The starting design was a 67-residue minibinder that laid three helices against its target, a DUF5376 domain-containing protein from Pasteurellaceae.

Target: MIVEFGYYDSSGKLAPRCVAKDSSDNARRAIATYILTLNDIDIVRLVLDDLKNSELTWKYIGTEAFDAFIDHNRVKLGFDLLDKCDEIDDESDHTEYLIPRKKLTYLLERWLAFIQKPIPDPDYVEIIDSEEAYK

Starting design: QRRRRRYLRRILRRRSNPRYRRIRRRFRRNYLRILSSGPDDDEFPEQVAEALKIFRAAADDLDDDDQ

All structures and binding outcomes described here were computed, not measured.

Helix 1 rested on target I43, T63 and E64. Helix 2 set F27 and Y31 against target F79, while its arginines paired with target D80, D89 and E91. Helix 3 crossed target Y8, V19 and T37. This was the first working design, the best so far, from which the next mutant was made.

The first mutant carried R4->Q and R21->H. Binder R4 had only grazed target I43, and R21 had no lasting partner. Should these mutations be adopted, the model predicted, the target would be held more weakly. Q4 met target L46 and hydrogen-bonded to D50, and H21 bonded to target D86, but binder R14 lost its salt bridge to target E64. Removing positive charge near an acidic surface may have outweighed the new bonds.

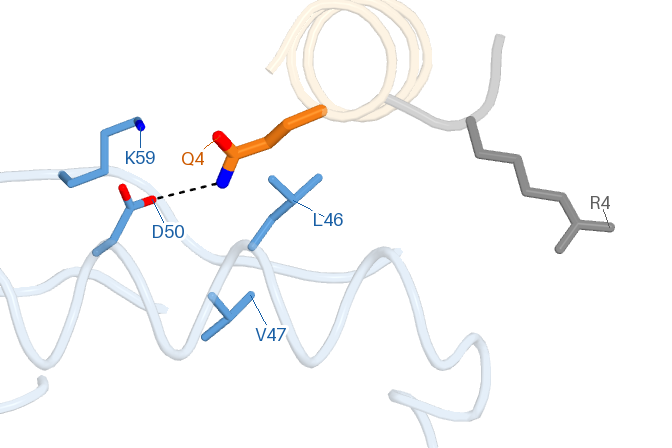
R4->Q near target L46 and D50, with the old binder laid onto the new pose, the old side chain gray, the new orange and target residues blue. The close-ups each come from a single predicted structure, whose polar contacts are dashed; the text goes by what most predictions agree on, which may be fewer bonds.

Y7->T and F55->V replaced rings that lay on target I43 and on target E64 and A65, respectively. Placed in the working design, they shifted predicted binding unfavorably. T7 made no stable contact and V55 reached only E64, suggesting that the smaller side chains covered too little surface.

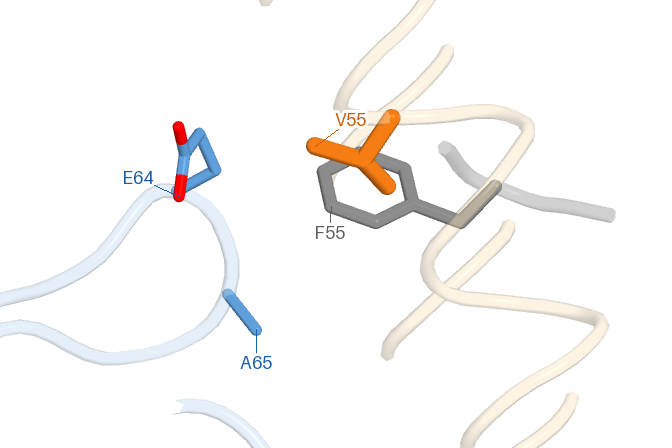
F55->V beside target E64 and A65.

I11->Y changed a residue touching target T63 and E64, and P45->V one touching target V19. The prediction flagged this mutant as probably indistinguishable from the working design, which was retained. Y11 added hydrogen bonds to target Y60 and T63, and V45 reached target R17. Losses elsewhere, including the bond from binder Y31 to target T33, may have offset these gains.

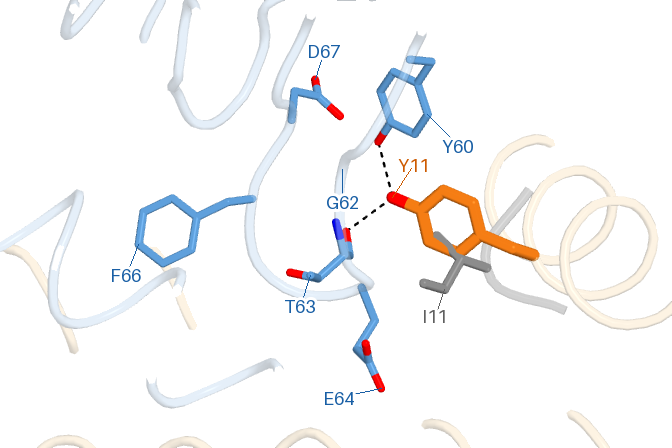
I11->Y among target Y60, T63 and E64.

Y7->A and A49->P altered the residues resting on target I43 and Y8. With both adopted, a weaker hold was expected. P49 added target L36, but A7 scarcely reached I43. The missing ring or a proline straining helix 3 could have been responsible.

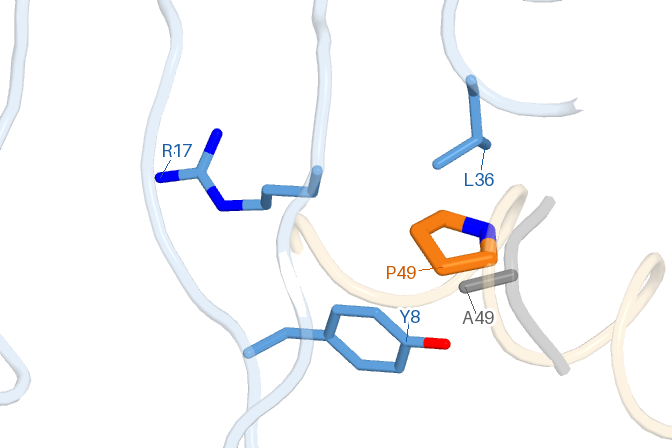
A49->P near target Y8, R17 and L36.

R28->K came with D40->S. Binder R28 had lain on target F79 and bonded to the E91 backbone, whereas binder D40, in a loop, had no steady partner. Together the mutations moved computed binding favorably, and this mutant became the working design. K28 preserved the arginine's contacts and added a salt bridge to target D80. Target R29 now bonded to the backbone of binder P39 and S40 and paired with binder D41. Either the lysine's fit or the newly engaged loop could explain the gain.

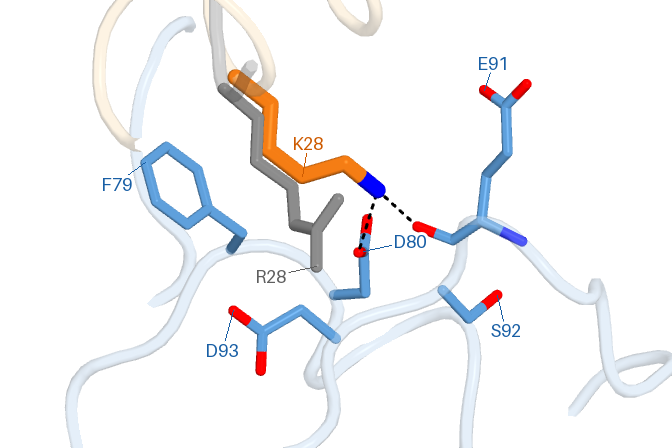
R28->K among target F79, D80 and E91.

R4->F and F27->K followed. R4 by now touched target L46 and paired with D50, while F27 covered target A65 and F79. The model marked the mutant as probably far looser and could not place it reliably. No contacts could be read, though a charged lysine would plausibly suit the nonpolar site of F27 poorly.

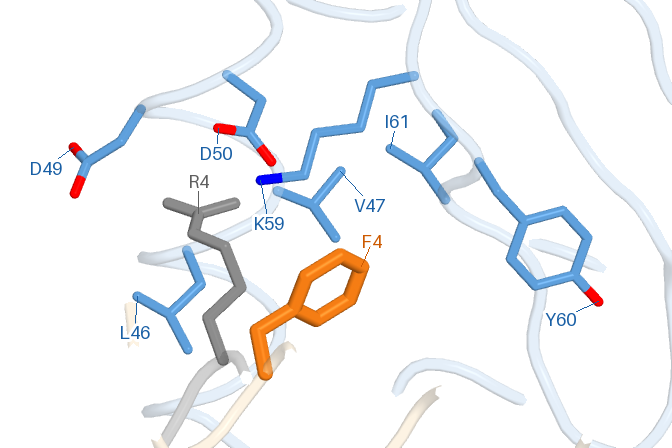
R4->F with target L46, V47 and D50.

R4->M altered the same arginine, alongside D41->L, whose aspartate had engaged target D22, S23 and R29. Were these adopted, the modelled grip would weaken. M4 lay against target L46 and V47, and L41 against target K21. Neither could form a salt bridge, and the binder loop released target R29, so the new packing probably failed to repay the lost polar contacts.

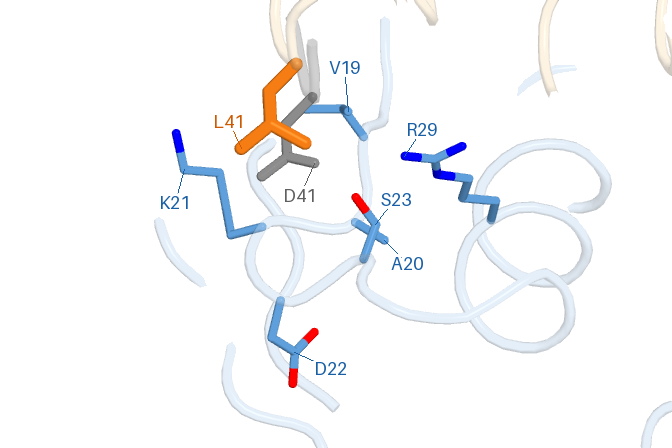
D41->L near target K21, D22, S23 and R29.

I11->A and R25->Y replaced a residue on target T63 and an arginine paired with target D89 and E91. In the working design they shifted predicted binding for the worse. A11 lost touch with the target and Y25 merely brushed target D93, so lost packing and lost charge pairing were both plausible causes.

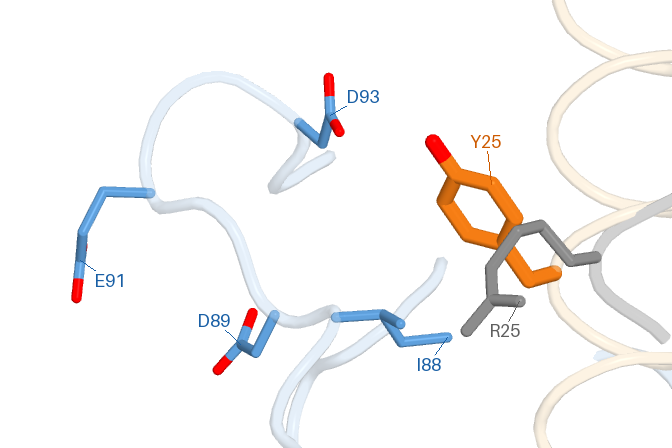
R25->Y near target D89, E91 and D93.

Y7->W and F44->Y exchanged aromatic residues. Y7 had touched target I43 and bonded to the G62 backbone, and F44 had leaned on target R29. The pair was flagged as probably looser in the prediction. W7 added target T63 and Y44 added target V19, but the G62 bond vanished, and binder S40 and D41 let go of target R29. The larger side chains may have disturbed nearby polar contacts.

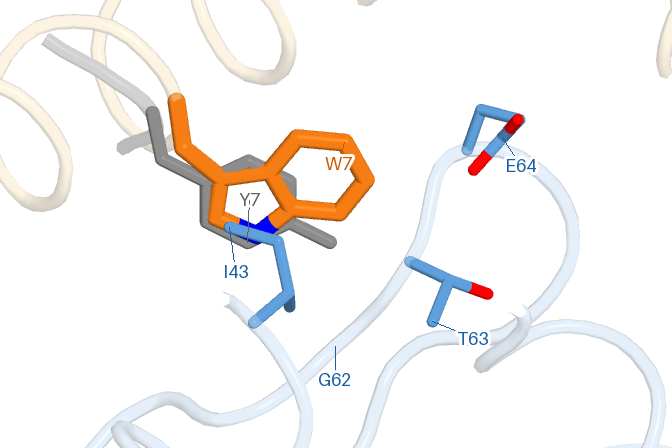
Y7->W beside target I43, G62 and T63.

K28->F changed the lysine serving target F79, D80 and E91, and V48->A a valine that skimmed target T33. Should both be adopted, the target was expected to be held far more weakly. F28 retained only F79, A48 had no steady contact, and binder Y31 left target F66. Position 28 likely needed a charged hydrogen-bond donor, although the smaller A48 may also have contributed.

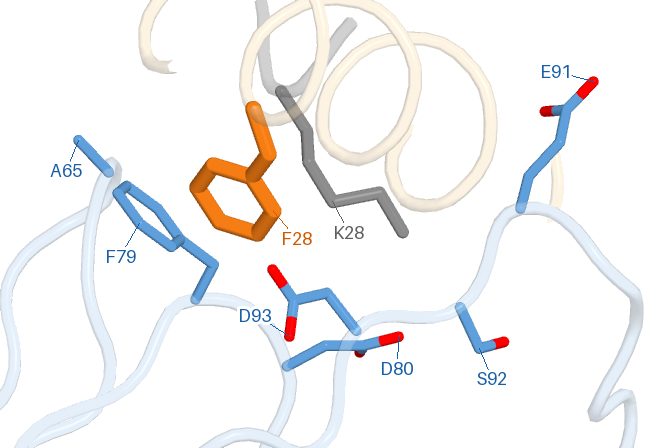
K28->F among target F79, D80 and E91.

F27->N and L35->M altered the ring on target A65 and F79 and the leucine on target N26. Introduced into the working design, they lowered predicted binding sharply, leaving no trustworthy pose. Both mutants with a polar residue at 27 thus fared alike, which implicated the ring without isolating it.

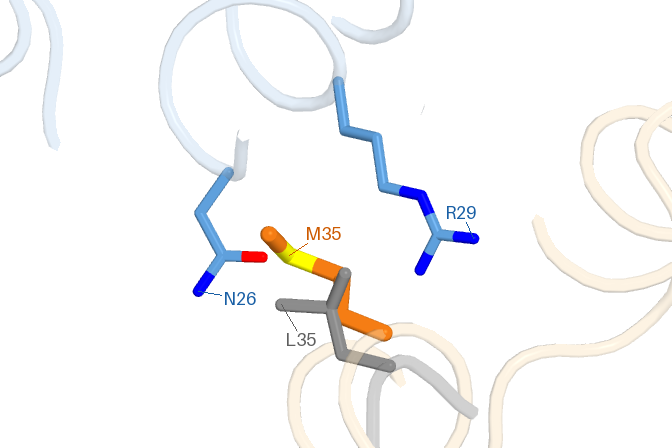
L35->M with target N26 and R29.

R4->L and Y7->L replaced residues that contacted target L46 and D50, and target I43 and G62, respectively. The model flagged the mutant as probably looser than the working design. The leucines kept the packing on L46 and I43 but could not supply the polar bonds, a possible source of the decline.

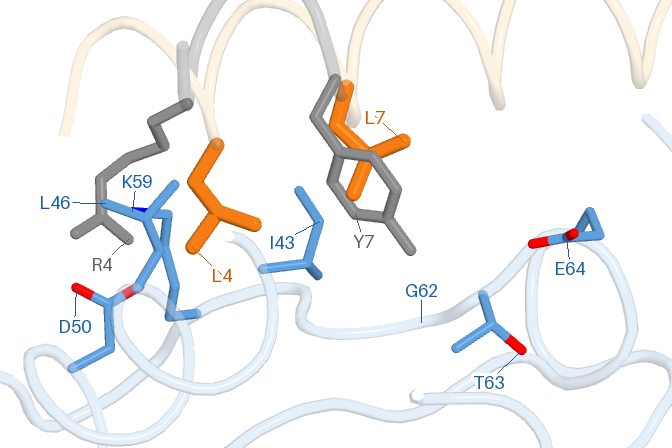
R4->L and Y7->L near target I43, L46, D50 and G62.

R4->S and D41->S shortened the partners of target L46 and D50 and of target D22, S23 and R29. Their adoption would, by the prediction, loosen the hold on the target. S4 still touched L46, but S41 had no lasting contact and the loop again released target R29. As with leucine at 41, this suggested that the aspartate helped to seat the loop.

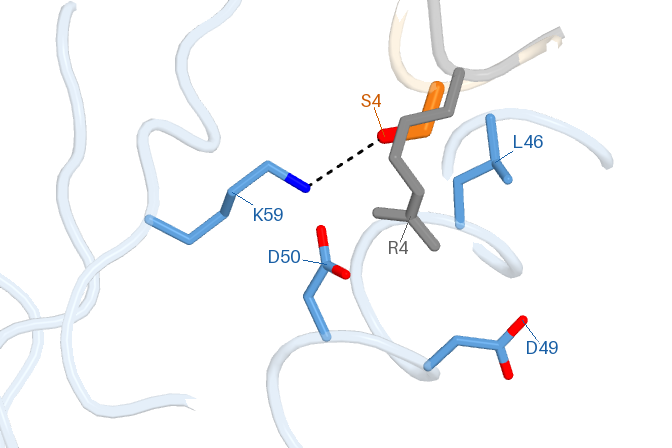
R4->S near target L46 and D50.

L8->H and P45->F changed residues lying on target Y60 and V19. Placed in the working design, they shifted computed binding favorably, and both were carried forward. H8 touched target L46, Y60 and I61 and bonded to the G62 backbone, while F45 spread across target Y8, R17, V19 and L36. Both apparently filled their sites more completely, though their contributions could not be separated. Binder R4 meanwhile switched from target D50 to target D42.

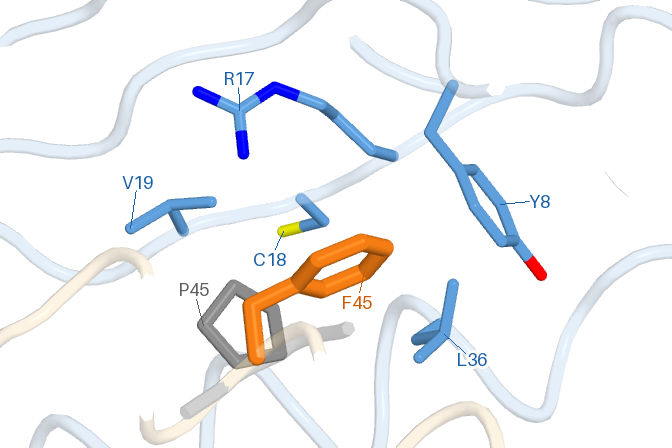
P45->F among target Y8, R17, V19 and L36.

R4->L was then combined with K53->R, replacing the arginine on target D42 and a lysine bonded to target S11. The prediction marked this mutant as probably tighter, and it became the working design. L4 settled on target I43 and L46, and R53 only grazed target S10 and S11. Binder R3 took over the salt bridge to target D42, and binder Q1 bonded to target D50. Leucine may have suited this nonpolar patch once its neighbors attended to the surrounding acids.

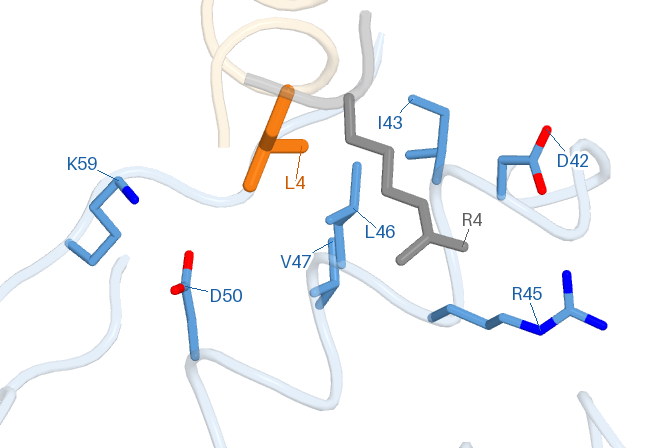
R4->L near target D42, I43, L46 and D50.

R24->T and R56->E each removed an arginine. R24 had bonded to the target backbone at E64, A65 and F79 and paired with D80, while R56 had bonded to the target T37 backbone and paired with E64. Should these be adopted, a weaker hold was predicted. T24 hardly reached target E64, and E56 just brushed target N39. Threonine presumably lacked the reach, and glutamate the charge, that these sites favored.

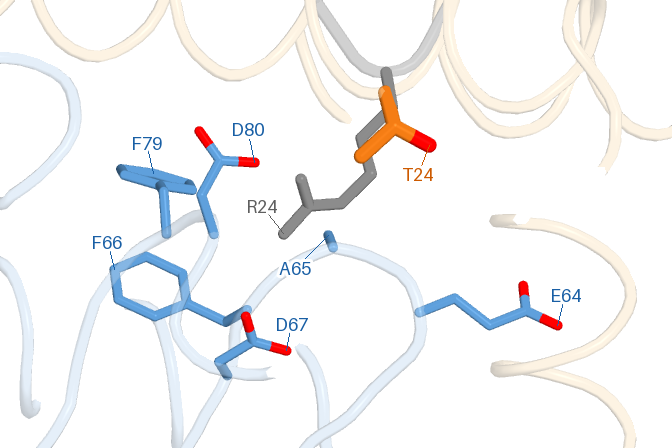
R24->T near target E64, A65, F79 and D80.

Y7->L and P39->L altered the ring on target I43 and a loop residue whose backbone bonded to target R29. In the working design they moved modelled binding unfavorably. Both contacts survived, so the local interactions did not explain the result, although binder R24 lost its salt bridge to target D80.

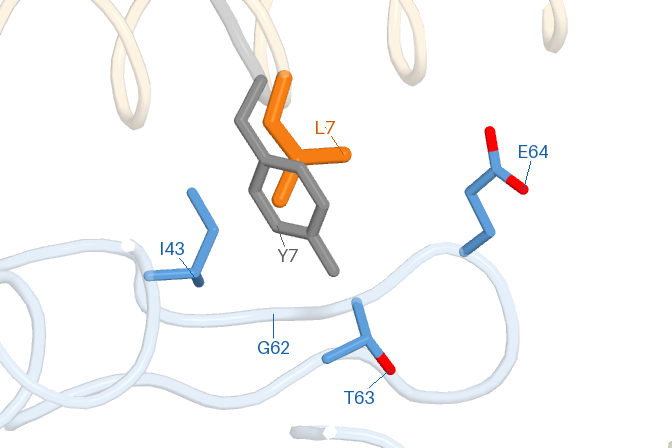
Y7->L beside target I43, G62 and T63.

The best design overall carried R4->L, L8->H, R28->K, D40->S, P45->F and K53->R. Its interface was modelled with confidence, and it was predicted to bind far better than the starting design.

Final design: QRRLRRYHRRILRRRSNPRYRRIRRRFKRNYLRILSSGPSDDEFFEQVAEALRIFRAAADDLDDDDQ

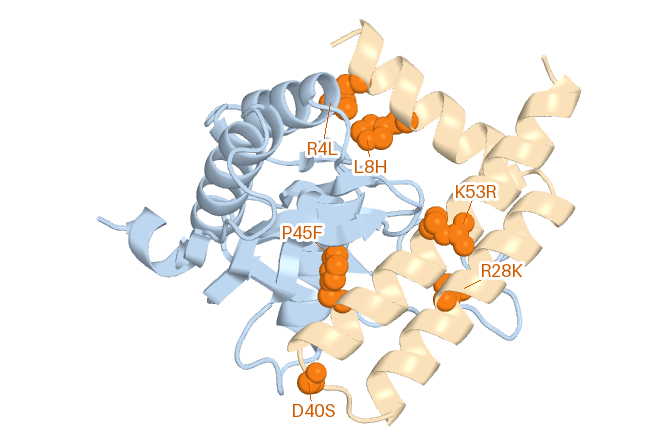
The final complex, with the target pale blue, the binder pale orange and side chains that differ from the start as orange spheres.

The predictions favored a binder that covered the target's nonpolar patches and met the surrounding acids with long, basic side chains. On helix 2, this meant aromatic F27 and Y31 against target F79, with R24, R25 and K28 facing target D80, D89 and E91. On helix 3, it meant a broad ring at 45 over target Y8, V19 and L36, an arginine at 56 near target E64, and an aspartate at 41 which, following S40, engaged target R29. Helix 1 did best with tyrosine at 7, histidine at 8 and, in that setting, leucine at 4.

The predictions ran most strongly against mutants with a polar residue at 27 or phenylalanine at 28. They also disfavored every mutant that replaced binder Y7 or D41 or removed the arginines at 24, 25 and 56. Because mutations always came in pairs, each of these preferences remained an inference.